Side-chain substitutions in a nanobody against a bacterial DUF86 protein

The target was a bacterial DUF86 domain-containing protein, or possibly one domain of it, and the site lay mostly on its helices.

Target sequence: MKSNKTYLQHILEMISRIESATSGGKDAFVGSALHQDAVLRNLHTMTETTQRLSADFKKSNPEIEWATLAAFRNVLVHDYLGIDIEVVWAVVTKDIPDFKGKISKILSDLA

Starting nanobody: DVQLVESGGGLVQPGGSLRLSCAASESISVKSAMAWYRQGPGEQRELVAVILILGGKQYADSVKGRFTISRDNAKNMVYLLMSNLRPEDTAVYYCNRRNKNPWGQGTQVTVSS

In silico complex, binder last:
């Protein structure tokens, strides 16, 4: 059974892949189905990985909206082809930096 | 089109608290960042607080530590809890999907002794 620390490390790795796939800016992202698919896959896996974190861990870290991450994972699974690419871009450029900071802080405190 | 209706404004003394509500006509969960703006007399509308699509929160420097944005996705509600209110917080407050038409009527907050 993997630890919460291991899952947090995996979340940061998936974020790194998202950052790489979007490093060319918005116009490049919107014009590249390959980068869009890479981002969507990593967002799906990232949000799924948050569901494997223990209940006690999530209760101790209420600054993260765990239920919203689960809801977003469901959109990625059930509405993949219908997802608005502008929503994806907003998540990547606004939500992901905020989330990365929180995960990094938590990991640093565990070390 | 999503309809947004603001409520909960009123007259309050300095140092007081109010909770503003924003009712959305349909689900905004994981589809849109939501924000509170305010517009004082003769001023331009200014951003006050944002709740991001995945739940991160951001605030204008002038309200940081005094205001809290939150939401209830099951009820399609966004809230602004305002504490330690000051006369300069007097304004019409609007919720919006990050500066997108249409805008609601807003709710008036007046901080006066």
């Amino acid at each position: 059974m993997k630890s919460n620390k291991t899952y947090l490390q995996h979340i940061l790795e998936m974020i790194s892949r998202i950052e790489s796939a979007t490093s060319g800016g918005k116009d490049a992202f919107v014009g590249s189905a390959l980068h869009q698919d890479a981002v969507l896959r990593n967002l799906h896996t990232m949000t799924e990985t948050t569901q494997r974190l223990s209940a006690d861990f999530k209760k101790s870290n209420p600054e993260i909206e765990w239920a919203t991450l689960a809801a977003f994972r469901n959109v990625l699974v059930h509405d993949y082809l219908g997802i608005d690419i502008e929503v994806v871009w907003a998540v990547v450029t606004k939500d992901i930096p905020d989330f990365k900071g929180k995960i990094s802080k938590i990991l640093s405190d565990l070390a | 089109d999503v309809q947004l209706v603001e409520s909960g404004g009123g007259l309050v003394q300095p140092g007081g608290s109010l909770r503003l509500s924003c009712a959305a006509s349909e689900s905004i969960s994981v589809k849109s960042a939501m924000a509170w703006y305010r517009q004082g007399p003769g001023e331009q509308r200014e951003l006050v607080a944002v709740i991001l699509i995945l739940g991160g929160k951001q605030y204008a420097d002038s309200v940081k530590g005094r205001f809290t944005i939150s939401r209830d996705n099951a009820k399609n509600m966004v809230y602004l809890l305002m504490s330690n209110l000051r006369p300069e917080d007097t304004a019409v407050y609007y919720c919006n999907r990050r500066n997108k038409n249409p805008w609601g009527q807003g709710t008036q907050v007046t901080v006066s002794s």

Residues are numbered sequentially along each chain, not by an antibody scheme. All structures and effects on binding were computed, and none was measured.

In the starting model, the nanobody's V30 in CDR1 rested on the target's A71 and F72. CDR2 residues L52, I53 and L54 covered the target's hydrophobic L69, F72 and V91 and charged K94 and D95, while framework residue R71 formed a salt bridge with the target's E65. Each candidate carried nanobody substitutions and was compared with the parent sequence, the best design up to that point.

Candidate 1. I to V at position 53 shortened a side chain that lay against the target's V91, with its backbone hydrogen-bonded to D95. The calculation disfavored it. Valine kept both contacts and added the target's F72, while the nanobody's V30 lost F72. That exchange did not clearly explain the decline.

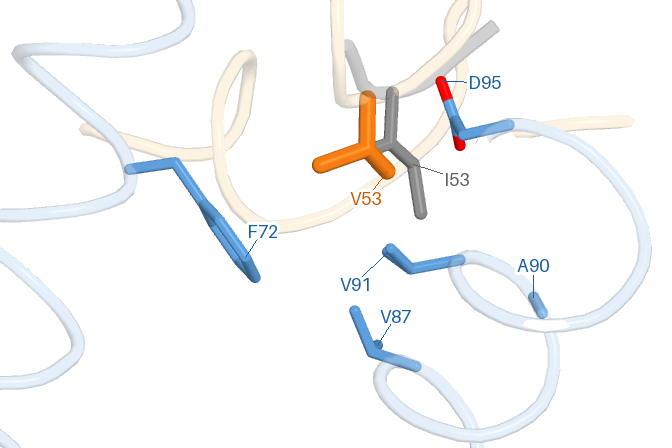
I to V at position 53 near target F72, V91 and D95, with the old side chain gray, the new one orange and target residues blue. Dashes in these pictures mark polar contacts in a single prediction; the text follows the consensus of the predictions, so the two can differ.

Candidate 2. L to F at position 52 put an aromatic ring where leucine had touched the target's K94 and D95. This was disfavored. Phenylalanine retained only K94, so the rigid ring may have fitted the surface less closely.

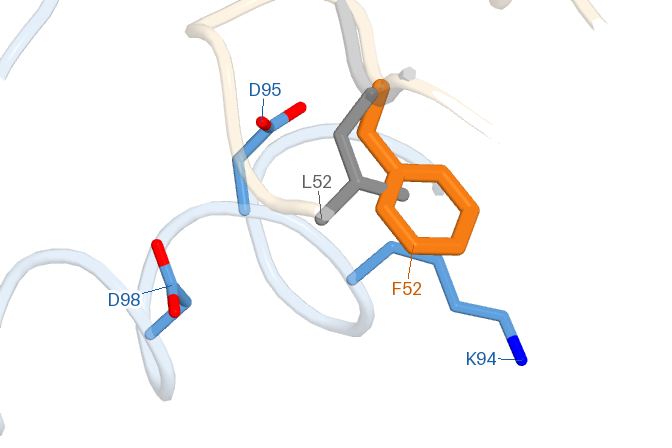
L to F at position 52 beside target K94, D95 and D98.

Candidate 3. Three substitutions came together: V to A at position 30, I to M at position 51 and G to D at position 56. Valine had contacted the target's A71 and F72, isoleucine had grazed E65, and glycine had brushed D95, D98 and K102. The calculation strongly disfavored the set, and no reliable complex emerged. Placing aspartate near two target aspartates could have caused repulsion, but the three effects could not be separated.

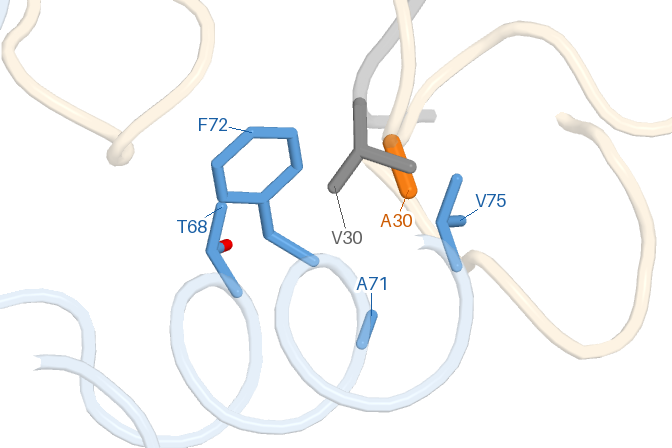
V to A at position 30 with target A71, F72 and V75.

Candidate 4. V to A at position 30, alone, trimmed the side chain resting on the target's A71 and F72. It was strongly disfavored. Alanine reached only A71, and the nanobody's K57 replaced R71 in the salt bridge to target E65. A methyl group probably covered too little of this hydrophobic patch, which may also have hurt candidate 3.

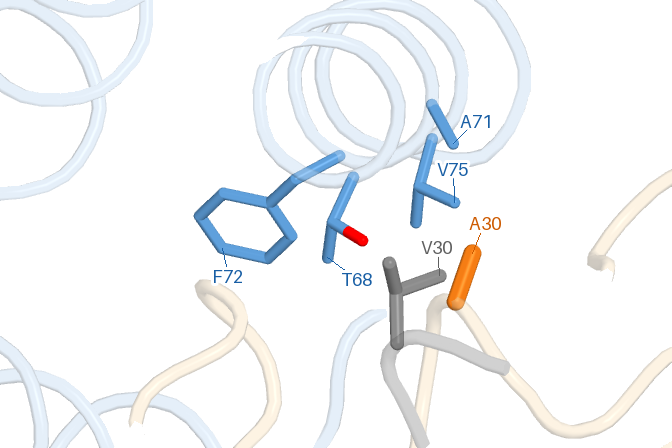
V to A at position 30 near target T68, A71 and F72.

Candidate 5. I to N at position 53 set a polar amide where isoleucine had met the target's V91. The calculation went heavily against it. The V91 contact and backbone bond to D95 survived, and the target's E65 again switched from nanobody R71 to K57. Shielding an amide from water against a nonpolar surface was a likely cost.

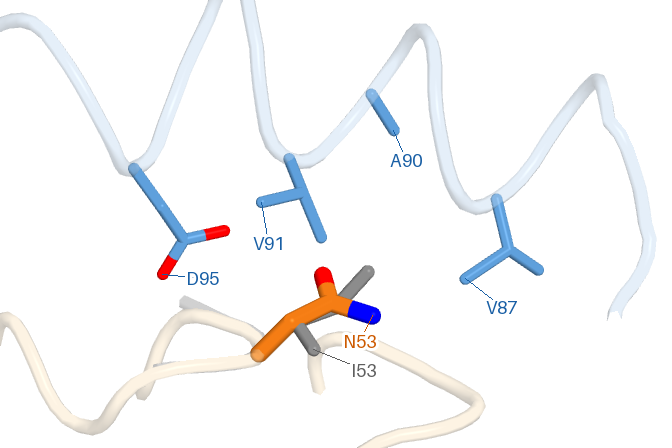
I to N at position 53 beside target V87, V91 and D95.

Candidate 6. G to W at position 56 added the largest side chain where glycine had only skimmed the target's D95, D98 and K102. The candidate was strongly disfavored and could not be placed on the target with confidence. There was probably too little room for the indole ring.

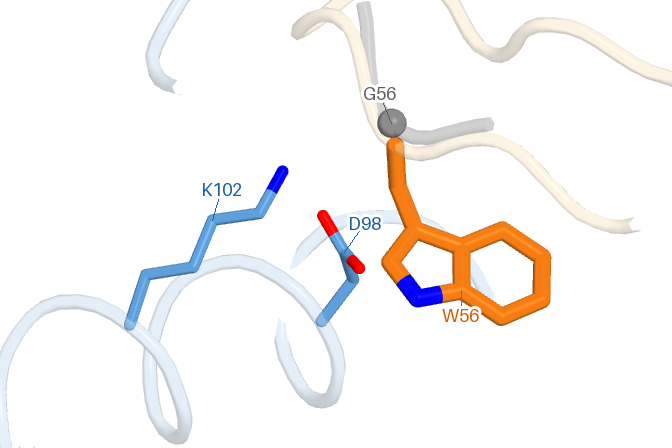
G to W at position 56, laid onto the parent's pose near target D98 and K102.

Candidate 7. I to H at position 53 introduced a polar ring in place of the isoleucine on target V91. This too was disfavored by a wide margin. The contacts with V91 and D95 remained, suggesting, as with asparagine, that touching V91 was not enough without nonpolar character.

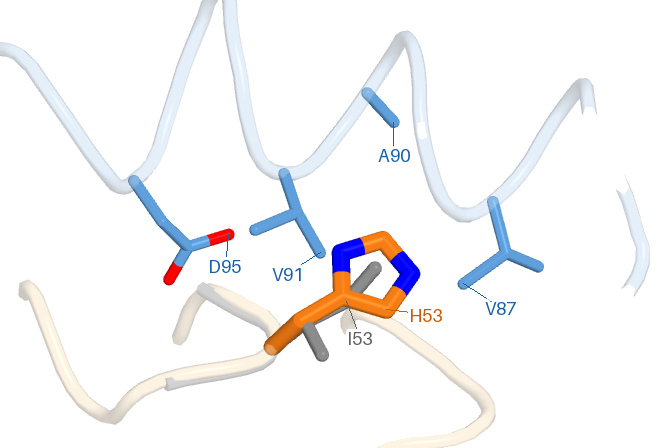
I to H at position 53 with target A90, V91 and D95.

Candidate 8. L to T at position 54 altered a residue nestled among the target's L69, F72, V91 and D95, with a backbone hydrogen bond to D95. The calculation strongly disfavored it and gave no dependable pose. Threonine, shorter and partly polar, presumably left this largely hydrophobic pocket underfilled.

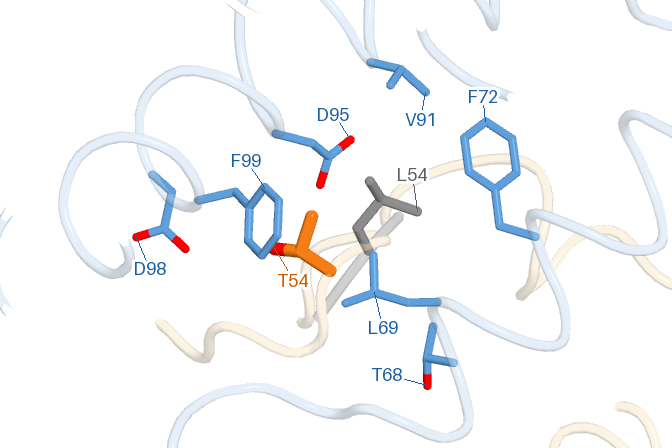
L to T at position 54 among target L69, F72, V91 and D95.

Candidate 9. This combined A to T at position 33, L to Y at position 52 and I to V at position 53. Alanine had made no consistent contact, leucine had touched the target's K94 and D95, and isoleucine V91. The calculation favored the combination, which became the parent sequence. T33 grazed the target's V87 and A90, Y52 lay on A90 and K94, and V53 met F72 and V91 while keeping its backbone bond to D95.

Elsewhere, the nanobody's K31 gained contact with target V75 and a salt bridge to D79, and its G55 backbone bonded to D95. Its V30 lost F72, and its R71 lost E65. The loops may have settled differently, but no single substitution could be credited. Valine at 53 had been disfavored alone, showing that a substitution should be judged with its neighbors.

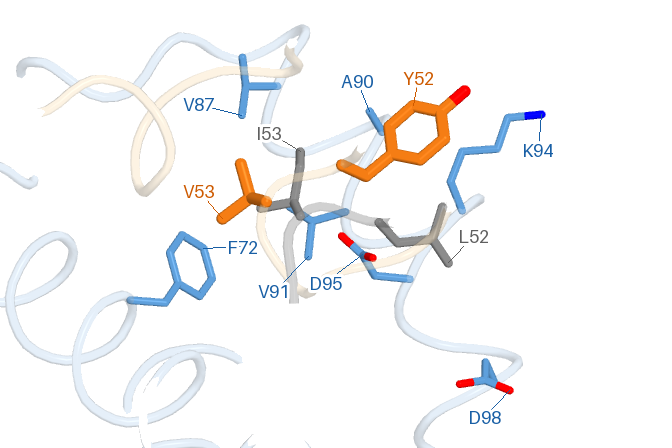
I to V at position 53 and L to Y at position 52, with target F72, A90, V91 and K94.

Candidate 10. G to S at position 56 added a small hydroxyl side chain to a residue whose backbone now bonded to the target's D95. It was favored and carried forward. Serine kept that bond, nestled against D95, and added hydrogen bonds to D95 and the backbone of target K94. It seemed small enough to fit where tryptophan had not, and polar enough to use these partners.

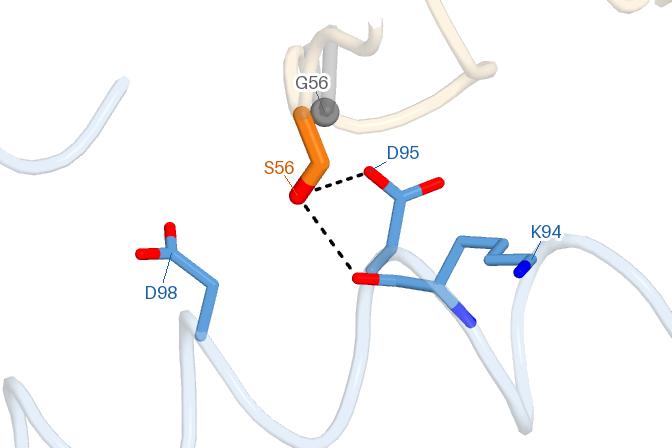
G to S at position 56 beside target K94, D95 and D98.

Candidate 11. S to T at position 56 added a methyl group to the serine bonded to the target's K94 and D95. The calculation was essentially indifferent, so serine stayed. Threonine kept the bonds to D95 and traded the hydrogen bond to K94 for packing against it, perhaps an even exchange.

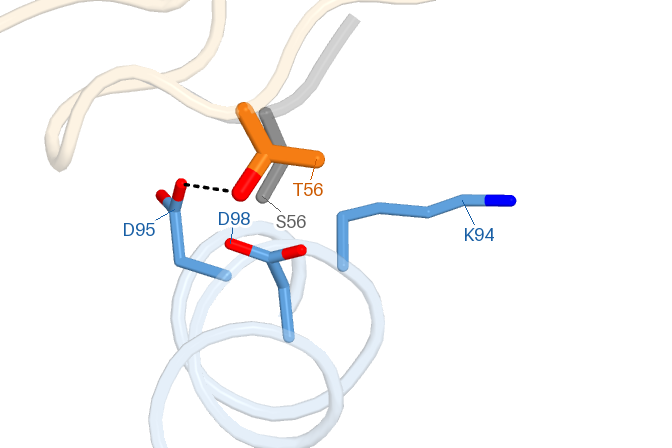
S to T at position 56 near target K94 and D95.

Candidate 12. Y to K at position 52 replaced the ring lying on the target's A90 and K94 with a flexible, positive chain. Strongly disfavored, it yielded no trustworthy pose. Lost ring packing and repulsion from K94 were plausible causes.

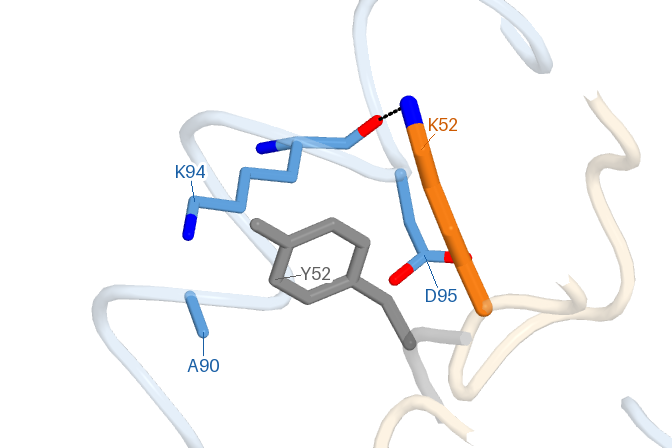
Y to K at position 52 with target A90, K94 and D95.

Candidate 13. The substitutions were K to N at position 31, L to I at position 54 and S to G at position 56. Lysine had engaged the target's V75 and D79, leucine the pocket around F72, and serine K94 and D95. The calculation disfavored the trio heavily, leaving the binding mode uncertain. Reverting to glycine undid an earlier gain, but the shares of the lost charge and reshaped pocket residue were unknown.

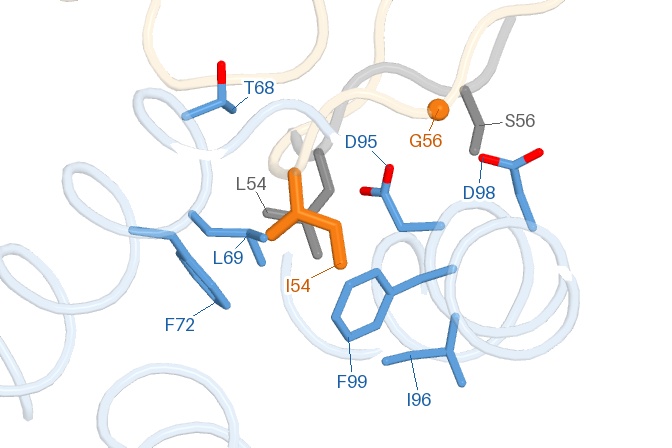
L to I at position 54 and S to G at position 56, near target L69, F72 and D95.

Candidate 14. L to K at position 54 brought a charge into the pocket lined by the target's L69, F72, V91 and D95. It was strongly disfavored, with no convincing complex. Burying a charge among hydrophobic residues probably cost more than nearby D95 could repay.

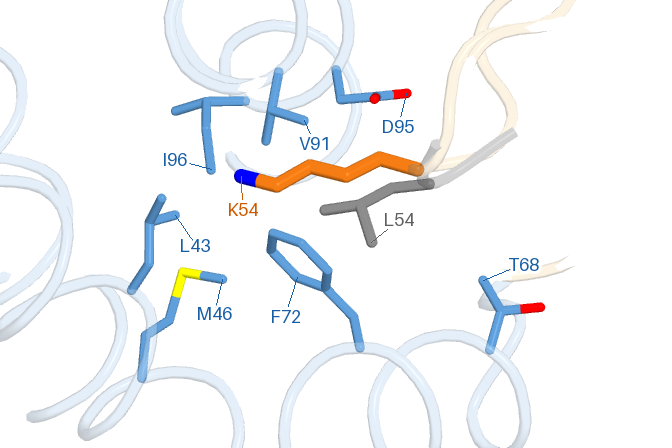
L to K at position 54, laid onto the parent's pose among target M46, F72, V91 and D95.

Candidate 15. Y to N at position 52, L to I at position 54 and S to P at position 56 changed the residues on the target's A90 and K94, in its pocket, and bonded to K94 and D95, respectively. The calculation strongly disfavored them and settled on no credible pose. Proline lacks both a hydroxyl and a backbone NH for hydrogen bonding, though any of the three could have been responsible.

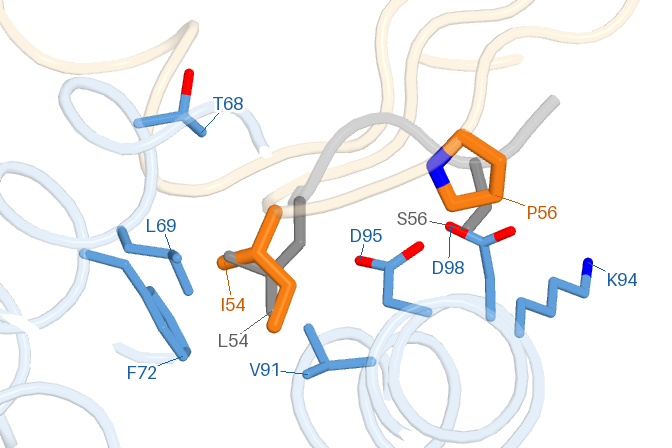
L to I at position 54 and S to P at position 56, with target F72, V91, K94 and D95.

Candidate 16. Y to W at position 52 enlarged the ring on the target's A90 and K94. The result was strongly disfavored. Tryptophan kept both contacts, and the nanobody's V30 regained target F72, so the contacts offered no explanation. With phenylalanine also disfavored earlier, aromatic character alone seemed insufficient.

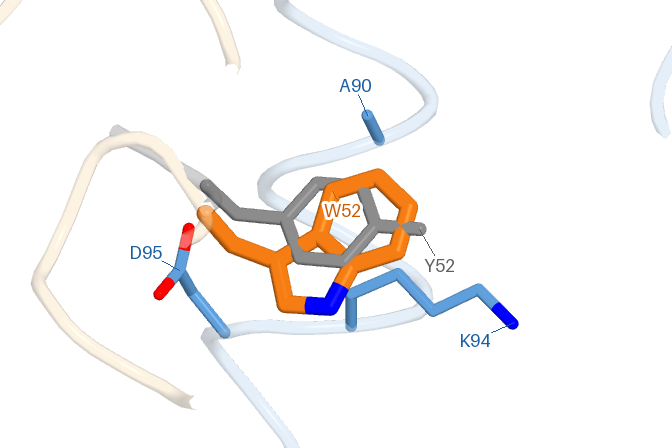
Y to W at position 52 beside target A90, K94 and D95.

Candidate 17. S to I at position 29 changed a CDR1 residue with no persistent target contact. The calculation favored it, making it the parent sequence. Isoleucine made no lasting contact either, so any explanation, such as a steadier loop, was speculative.

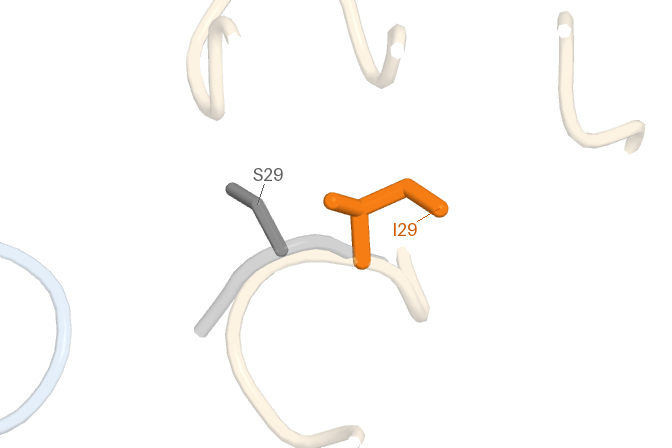
S to I at position 29, with no target residue close enough to be drawn.

Candidate 18. S to R at position 32 put a long, positive side chain where serine had just reached the target's V87. It was disfavored and not kept. Arginine formed a salt bridge with target D84, but this may not have repaid the cost of desolvating and immobilizing it.

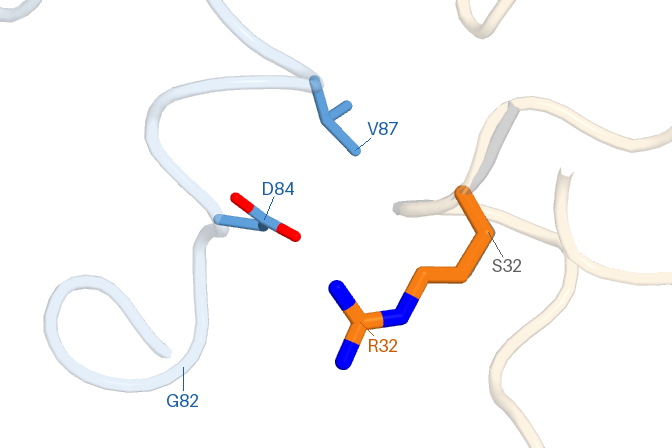
S to R at position 32 near target G82, D84 and V87.

The best design was candidate 17, carrying I29, T33, Y52, V53 and S56. The calculation favored it greatly over the start and modelled its interface confidently.

Final nanobody: DVQLVESGGGLVQPGGSLRLSCAASESIIVKSTMAWYRQGPGEQRELVAVIYVLGSKQYADSVKGRFTISRDNAKNMVYLLMSNLRPEDTAVYYCNRRNKNPWGQGTQVTVSS

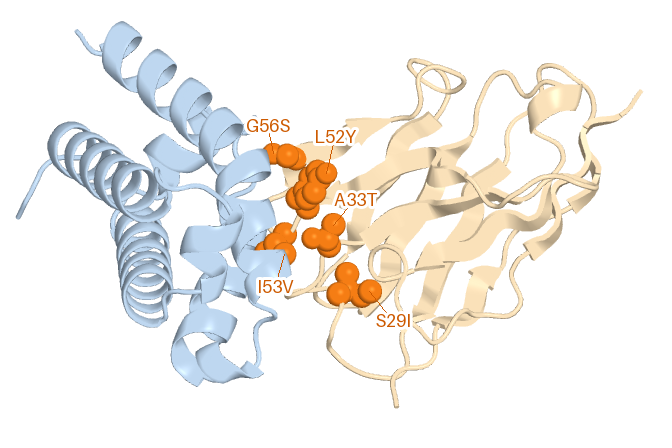
The final complex, with the target pale blue, the nanobody pale orange and side chains that differ from the start as orange spheres.

Overall, the predictions favored a hydrophobic center with polar contacts around it. CDR2 carried most of the interface: leucine at 54 among the target's L69, F72 and V91, an aliphatic residue at 53, and tyrosine at 52 on A90 and K94, adopted together with V53 and T33. The backbone of positions 53 to 56 bonded to the target's D95, aided by serine or threonine at 56. In CDR1, V30 covered the target's A71 and V75, K31 paired with D79, and isoleucine was preferred at 29 for unclear reasons. K100 in CDR3 paired with target D84 but was never varied.

The predictions argued against polar residues at 53 or 54, alanine at 30, tryptophan at 56, phenylalanine, lysine or tryptophan at 52, and arginine at 32 despite its new salt bridge.